Client: The site on this target, a bacterial colicin, mixes acidic side chains with greasy ones along a largely helical surface. How does a minibinder satisfy the charges while covering the hydrocarbon between them?

The target sequence is MIENKKKLPDWLRLCASLALLGEIYPNIRMVALKLVNKTLILRYYLDREPTEYDFDSIEVVEMEISSLTTRDEILHSNVECLYSNLPIGKLDYLDGAIYARREYNN

The starting binder is DLEEKKEEFLENLAEYMVEAAANGDKKKAARILLRILEKQVHLYGQRASDLFEQVFKIFKELVKEAKSSERKKIIKELYDFAKEMLDEQEQ

The predicted pose of the binder on its target:
């Protein structure tokens, strides 16, 4: 049996985690990534409709990730800002989430 | 090697910001560049003047190495917008 299960590479998790340092603000619910054929998809899930502030933030992160990697690793990138009110466990985390806001009660 | 990685990061950043300016809004590219640099200053405690000087030196080298007048113009416009925005922030 051949299963082609895509998982987020460790080098990408590291680069994205570094790019997110100092960038998380309360409205970000989840940051998720997908990497297919050297094309990166970077997604914010937000608790409000996206604004220019959110697009500026995700573009900063995308540019930092690109600057930390090589063109053999990432050749193209796309950013997505999505509002969602779904439970966080129902959000599509793509190939992996690198940030998830605490949304459970203590 | 941390200094080498930081220099490589800034060189890559400059190249990507030039590409962004070439393919889109040069003022937006300059704004994103300054936000990244400000974030680096905030997180890592570098002197802002030293970091911006290092980045602007990289842009000057890119102008010298550019093989077309169109590319030189794009790099100079990006640099000018970034410097203008930086001067406005410091007033």
């Amino acid at each position: 049996m051949i299963e082609n299960k895509k998982k987020l590479p460790d080098w990408l998790r590291l680069c994205a985690s570094l790019a997110l340092l100092g960038e998380i603000y309360p409205n970000i619910r989840m940051v998720a990534l997908k990497l297919v054929n050297k094309t990166l998809i970077l997604r914010y899930y937000l608790d409000r409709e996206p604004t220019e502030y959110d697009f500026d933030s995700i573009e900063v992160v995308e540019m930092e990730i690109s600057s930390l990697t090589t063109r053999d690793e990432i050749l193209h990138s796309n950013v997505e800002c999505l509002y969602s009110n779904l439970p966080i466990g129902k959000l599509d985390y793509l190939d992996g989430a690198i940030y998830a806001r605490r949304e459970y009660n203590n | 090697d941390l200094e080498e990685k930081k220099e490589e990061f800034l060189e890559n950043l400059a190249e990507y910001m030039v590409e962004a300016a070439a393919n889109g809004d040069k003022k937006k590219a300059a704004r994103i560049l300054l936000r990244i640099l400000e974030k680096q200053v905030h997180l890592y405690g570098q002197r802002a003047s030293d970091l911006f000087e290092q980045v602007f030196k990289i842009f000057k080298e890119l102008v010298k190495e550019a093989k077309s007048s169109e590319r030189k113009k794009i790099i100079k416009e990006l640099y000018d917008f970034a410097k203008e925005m930086l001067d406005e922030q410091e007033q």

Consultant: That depends on which side chain sits where. Every structure and binding outcome I describe comes from computation, not measurement.

Client: The binder's Asn12 hydrogen-bonds to the backbone of target Ser67, its Arg35 pairs with target Glu23 and leans on Asp56 and Val60, and its Gln40 grazes target Glu64. Do N12S, R35G and Q40I together improve affinity?

Consultant: No, predicted affinity drops sharply, and the variant has no reliable placement. Glycine removes a charge and tends to weaken helices, but I can't separate the three effects.

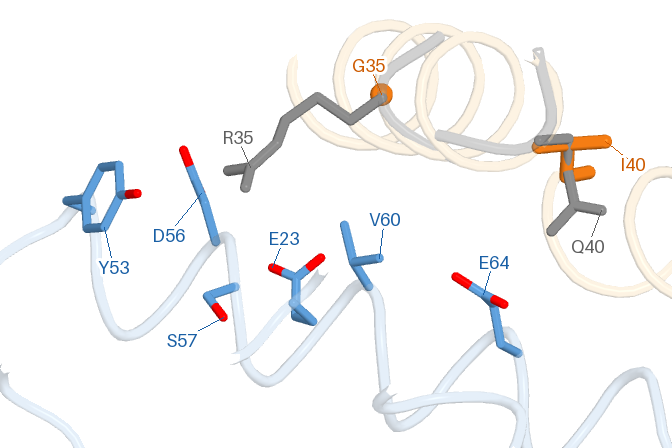
R35G and Q40I, overlaid on the earlier pose near target Glu23, Asp56, Val60 and Glu64, with old side chains gray, new ones orange and target residues blue. Dashes in these pictures mark polar contacts in a single prediction; the text counts only contacts that most of the models share.

Client: The binder's Tyr79, in helix 4, makes no lasting contact with the target. With only Y79L, would binding remain the same?

Consultant: Yes, predicted binding stays about the same. Leucine also stays off the interface, so the ring seems dispensable. We keep the starting design.

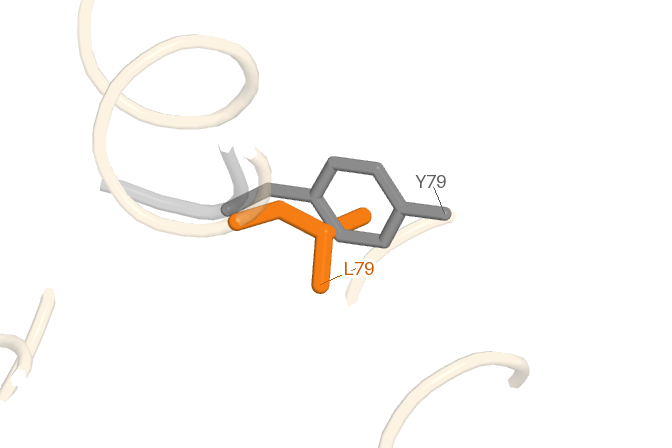
Y79L, with no target residue close enough to draw.

Client: The binder's Ile36, in helix 2, rests against target Val60, Met63 and Glu64. Does I36V hurt binding?

Consultant: Yes, it hurts predicted binding. Valine, one carbon smaller, keeps Val60 and Glu64 but misses Met63, and binder Tyr16 loses target Arg71. In this setting, the smaller side chain probably leaves the greasy patch underfilled.

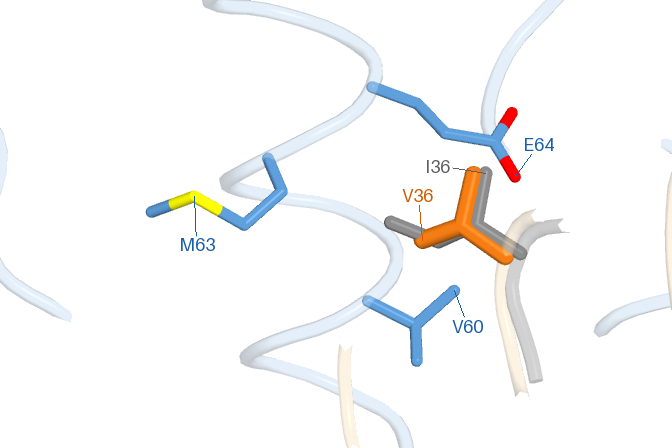
I36V beside target Val60, Met63 and Glu64.

Client: The binder's Leu33, in the same helix, has no consistent target partner. Does L33A improve affinity?

Consultant: No, computed affinity falls steeply. Alanine just brushes target Met63. Binder Leu13 and Ile32 gain contacts, but Met17 loses target Met63, Tyr16 loses target Arg71, and Arg31 loses target Glu52. I infer that leucine supports the binding face from within.

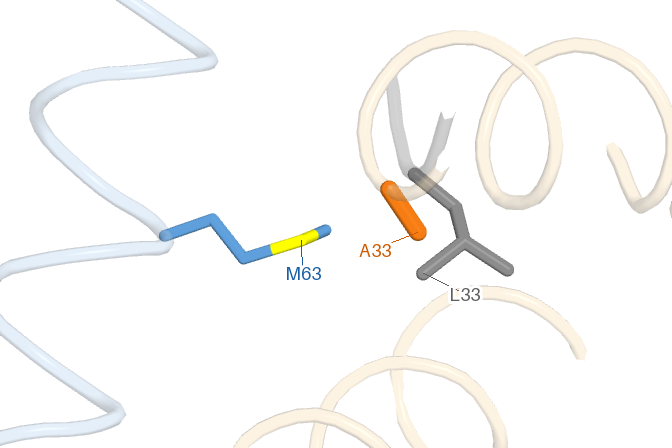
L33A near target Met63.

Client: The binder's Tyr16 lies against target Met63, Ser66, Ser67 and Arg71, Ile36 is as before, and its loop residue Gln46 is off the interface. With Y16F, I36V and Q46K, would binding remain the same?

Consultant: No, it is predicted to decrease. Phe16 retains only Ser66, and Val36 again misses Met63, although the binder's Leu2 and Lys5 now reach target Leu18 and Leu68, respectively. Lys46 finds no partner. Thinner coverage of Met63 may explain the loss.

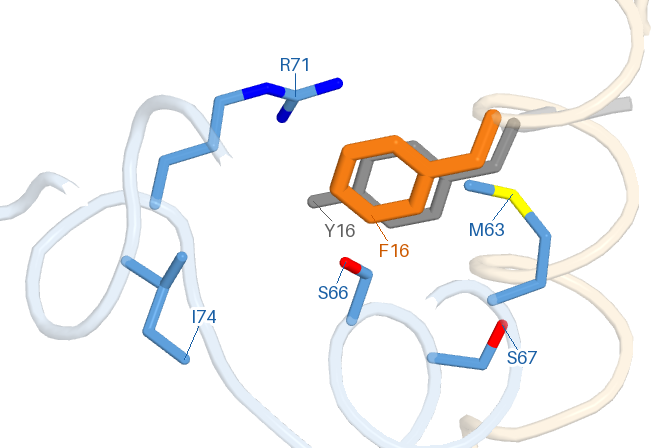
Y16F among target Met63, Ser66, Ser67 and Arg71.

Client: The binder's Arg31, in helix 2, forms salt bridges with target Glu52 and Asp56. Does R31D hurt binding?

Consultant: Yes, modelled binding suffers badly. Aspartate makes neither bridge, and binder Ile32 and Arg35 slip off Asp56, though Lys28 picks it up. A short, negative side chain facing acidic residues probably turns attraction into repulsion.

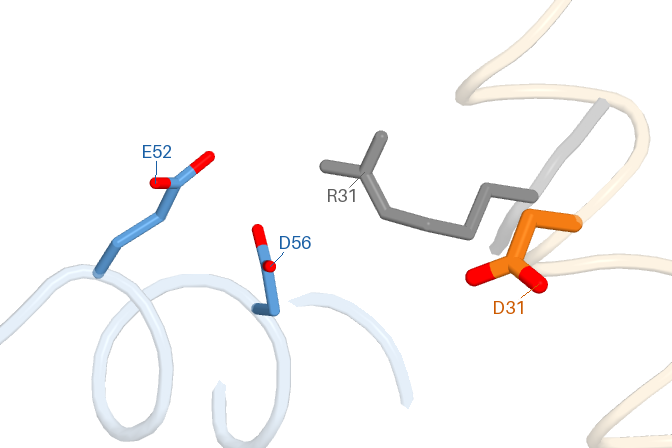
R31D opposite target Glu52 and Asp56.

Client: Back to the binder's Arg35, which bridges to target Glu23 and lies along Asp56 and Val60. Does R35L alone improve affinity?

Consultant: No, expected affinity drops. Leucine keeps only Val60. It can apparently stand in for arginine's hydrocarbon stem, but offers the nearby acids no charge.

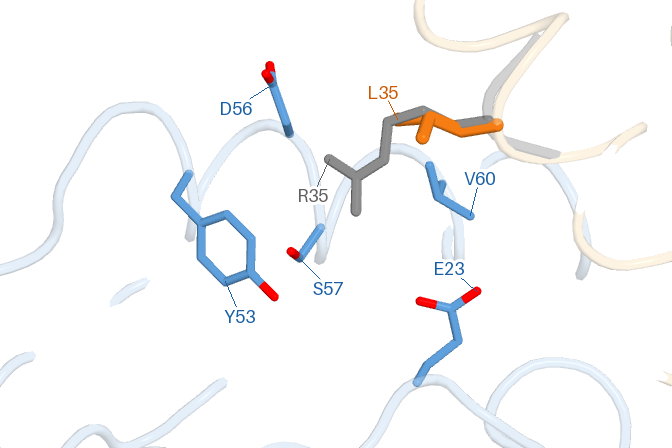
R35L near target Glu23, Asp56 and Val60.

Client: The binder's Phe9, in helix 1, sits against target Glu64, Ser67 and Leu68. If F9V were the only difference, would binding remain the same?

Consultant: No, predicted binding decreases greatly, with no dependable bound arrangement. Valine is greasy too, but probably too short to cover the surface that the ring spans.

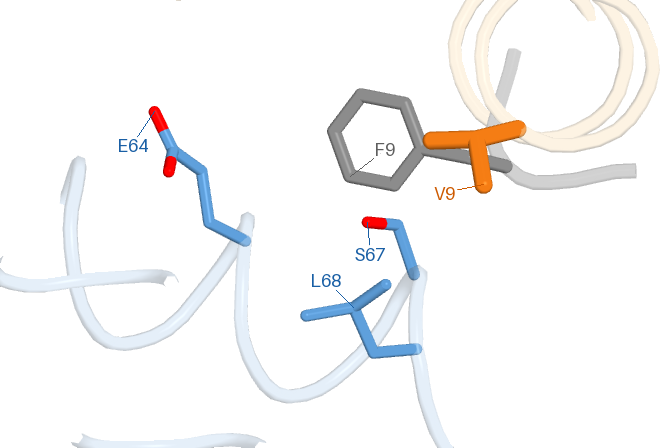
F9V near target Glu64, Ser67 and Leu68.

Client: The binder's Tyr16 and Ile36 both touch target Met63, while its Ala29, in helix 2, has no regular target contact. Does combining Y16F, A29L and I36V hurt binding?

Consultant: No, it helps predicted binding, and this variant becomes the best design so far. Phe16 meets target Glu62, Met63 and Ser66, Val36 now reaches Met63, and Leu29 skims it. Binder Leu13 also gains Met63, and Lys28 and Ile32 settle against target Glu59, while Phe9 gives up target Glu64 and Arg35 no longer leans on Asp56.

The earlier variant with Y16F and I36V carried Q46K instead of A29L and fared worse. Leu29 may help the smaller residues close around Met63, but no variant isolates it.

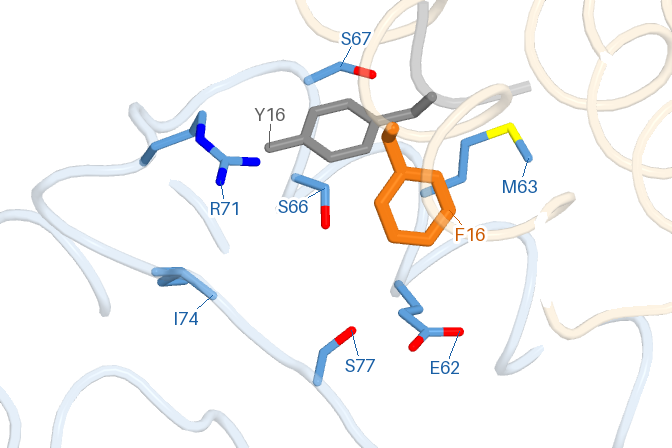
Y16F beside target Glu62, Met63 and Ser66.

Client: In that design, binder Leu13 touches target Met63, Lys28 pairs with target Asp56 and Glu59, and Ile32 spans those acids, Val60 and Met63. Do L13N, K28R and I32L improve affinity?

Consultant: No, predicted affinity plunges, and no convincing complex emerges. Polar asparagine may suit Met63 poorly, but the two conservative substitutions also change shape and could share the blame.

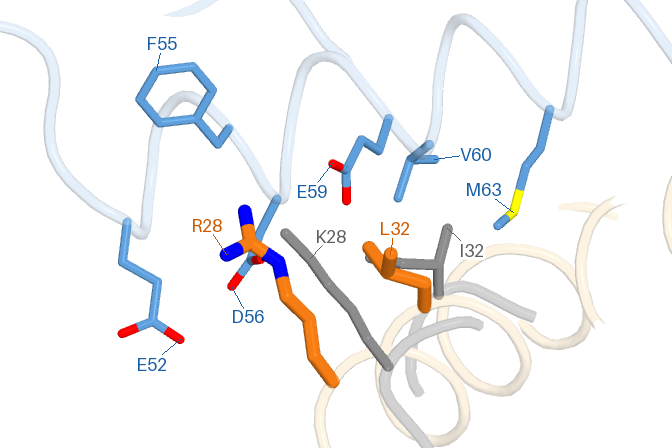
I32L and K28R near target Asp56, Glu59, Val60 and Met63.

Client: The binder's Lys28 and Arg31 together engage target Glu52, Asp56 and Glu59, and its Leu33 now grazes target Met63. With K28R, R31E and L33V, would binding remain the same?

Consultant: No, computed binding decreases severely, and the binder's position is uncertain. The charge reversal echoes R31D and the smaller side chain echoes L33A, so either could be responsible.

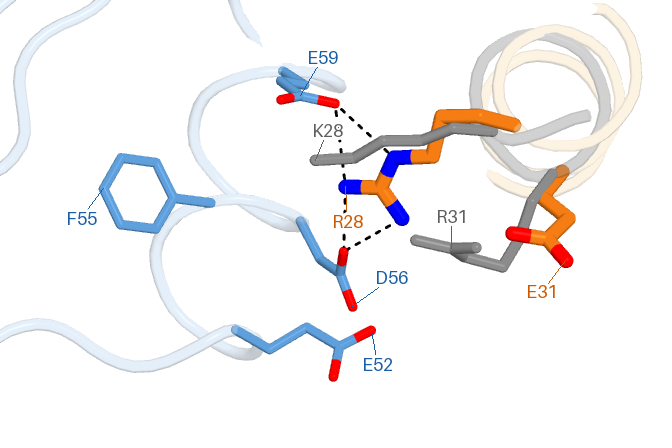
K28R and R31E facing target Glu52, Asp56 and Glu59.

Client: Given the light contact between binder Leu33 and target Met63, does L33Y alone hurt binding?

Consultant: Yes, the predicted loss is large. Tyrosine still only grazes Met63, while binder Met17 loses it, Phe16 loses target Glu62, and Lys28 no longer rests on target Glu59. The ring probably displaces its neighbors.

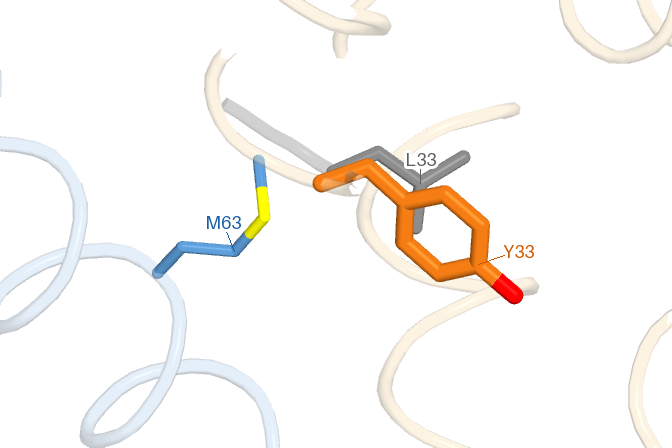
L33Y near target Met63.

Client: The binder's Phe16 covers target Glu62, Met63 and Ser66, while Val18 and Ala22, also in helix 1, are off the interface. Do F16H, V18I and A22K improve affinity?

Consultant: No, modelled affinity drops heavily. His16 keeps only Ser66, and the other two find no partner. Binder Glu19 loses its salt bridge to target Arg71, and Gln40 its hydrogen bond to target Glu64. The more polar ring may cover Met63 poorly, though it isn't tested alone.

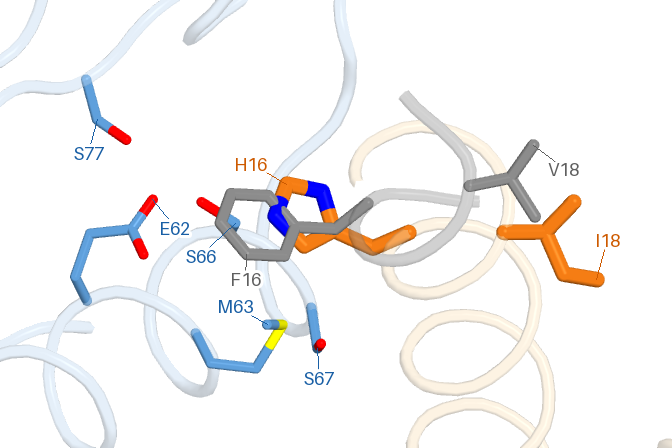
F16H and V18I, with target Glu62, Met63 and Ser66.

Client: The binder's Lys28 and Arg31 bridge to the target's acidic patch, and its Leu29 skims target Met63. With K28S, L29F and R31M, would binding remain the same?

Consultant: No, it is expected to decrease greatly, and the variant has no trustworthy pose. Removing both positive charges is a plausible cause, though phenylalanine could also crowd position 29.

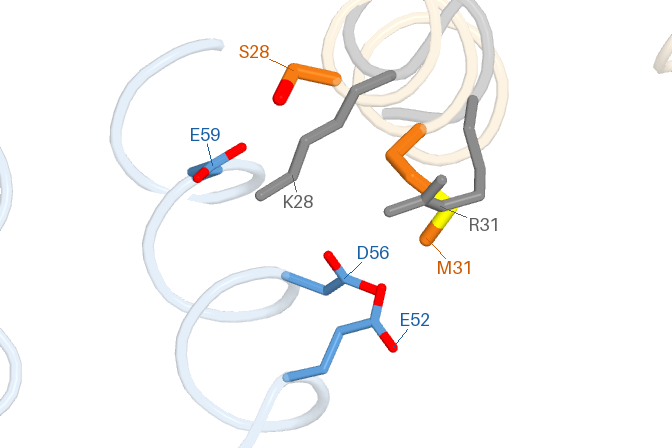
K28S and R31M, overlaid on the earlier pose near target Glu52, Asp56 and Glu59.

Client: The binder's Lys28 pairs with target Asp56 and Glu59, Ile32 spans those acids, Val60 and Met63, and Leu43 touches target Leu21 and Gly22. Do K28H, I32K and L43K hurt binding?

Consultant: Yes, they hurt predicted binding badly. His28 hydrogen-bonds to both acids, Lys32 bridges to Glu59, and Lys43 bonds to the backbone of target Leu18. However, binder Arg31 loses target Glu52, Val36 loses target Val60, and Lys39 loses target Gly22. The new polar bonds may not repay the cost of putting charges against greasy surfaces.

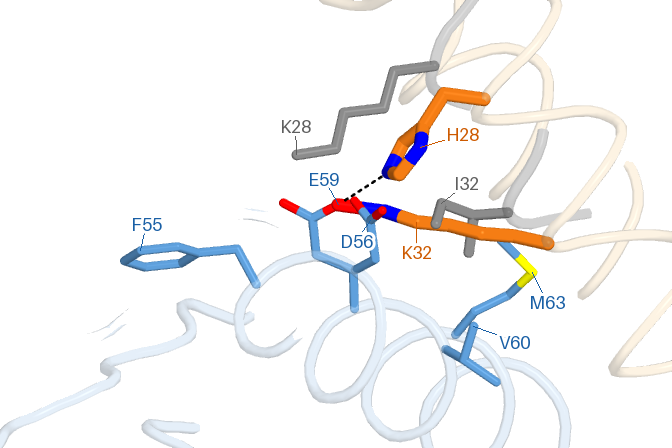
I32K and K28H near target Asp56, Glu59, Val60 and Met63.

Client: The binder's Leu13, in helix 1, rests on target Met63. Does L13M improve affinity?

Consultant: Yes, predicted affinity improves, making this the best design so far. Methionine touches the same partner, so the contacts don't explain the gain. Its flexible, unbranched chain may simply fit more closely.

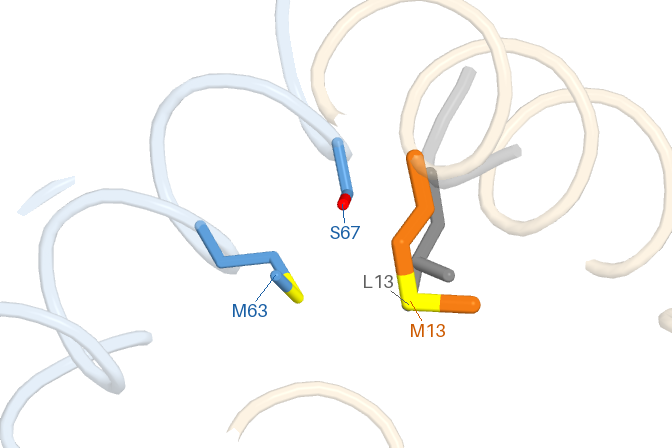
L13M beside target Met63 and Ser67.

Client: The binder's Ala22 remains clear of the target. If A22K were the only difference, would binding remain the same?

Consultant: Yes, computed binding is about the same, so we keep alanine. Lysine finds no partner either, which suggests it wasn't the problem in the variant containing F16H.

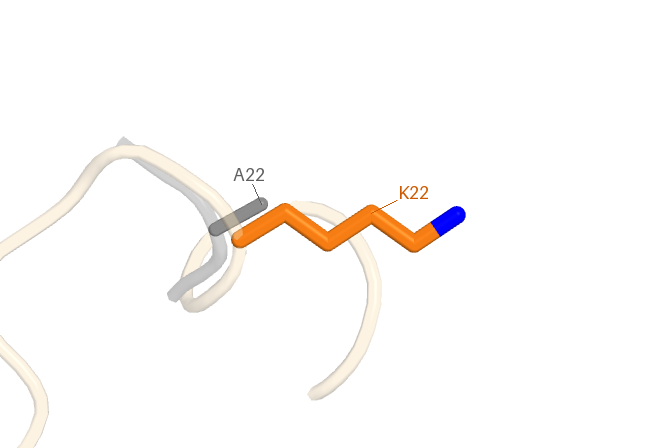
A22K, with no target residue within drawing range.

Client: The binder's Leu33 still just brushes target Met63. Does L33I hurt binding?

Consultant: Yes, predicted binding falls sharply. Isoleucine touches Met63 more fully, and binder Lys28 stops resting on target Glu59, which hardly explains so large a loss. Since alanine and tyrosine also fare poorly, leucine's exact shape probably matters to the binder's internal fit.

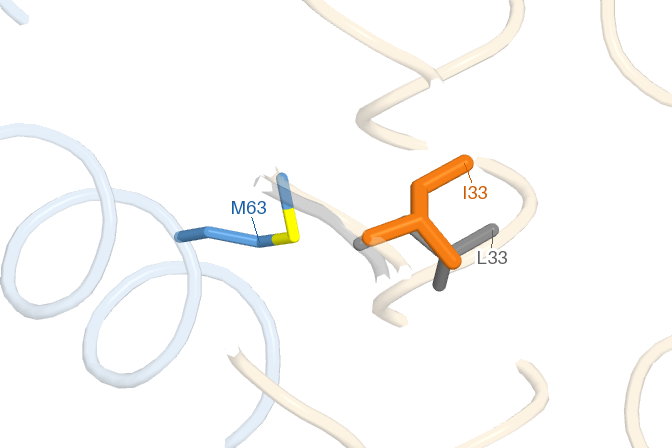
L33I beside target Met63.

Client: The binder's Glu38, Val63 and Ile75, in helices 2, 3 and 4, all lack lasting target contacts. Do E38S, V63I and I75A improve affinity?

Consultant: No, predicted affinity holds about steady. All three stay off the interface, and none is carried forward.

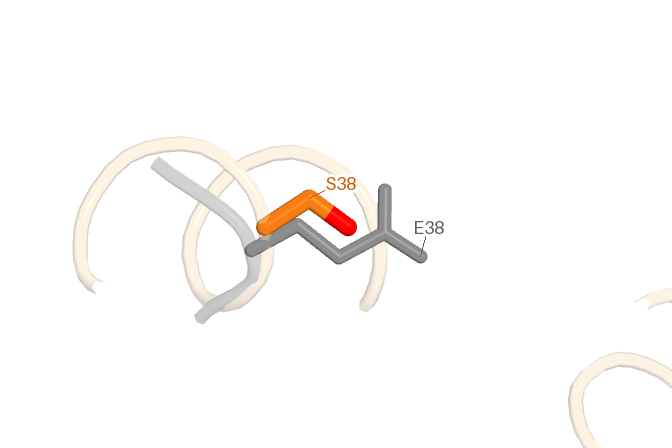
E38S, with no target residue near enough to show.

Client: Which design is best overall?

Consultant: The one carrying L13M, Y16F, A29L and I36V. It is predicted to bind far better than the start, with a confidently modelled interface.

Its sequence is DLEEKKEEFLENMAEFMVEAAANGDKKKLARILLRVLEKQVHLYGQRASDLFEQVFKIFKELVKEAKSSERKKIIKELYDFAKEMLDEQEQ

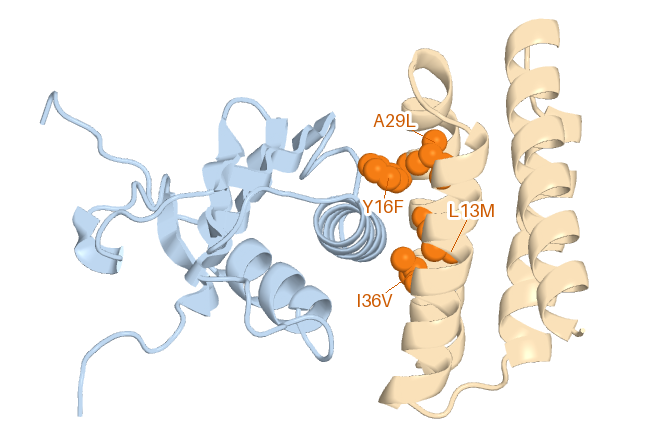
The final complex, with the target pale blue, the binder pale orange and side chains that differ from the start as orange spheres.

Client: What does this target want from a binder?

Consultant: The predictions favor a greasy center with charged edges. Binder Met13, Phe16, Met17, Ile32 and Val36 surround target Met63, with Leu29 nearby, and Phe9 supplies a large ring against target Leu68. The acidic patch favors long, positive side chains: binder Lys28, Arg31 and Arg35 pair with target Glu52, Asp56 and Glu59 between them.

Binder Lys39 bridges to target Glu23 and Glu64, and Glu19 to target Arg71. Binder Asn12 and Gln40 add hydrogen bonds, and Leu43 covers target Leu21, though none of these five is tested alone.

The predictions argue against shrinking Phe9, placing an acid at binder position 31, removing the charge at 35, or replacing Leu33, however little of the target it touches. Variants that put polar residues into the greasy center also fare poorly. Judge smaller side chains in context, since valine at binder position 36 is favored only alongside Phe16 and Leu29.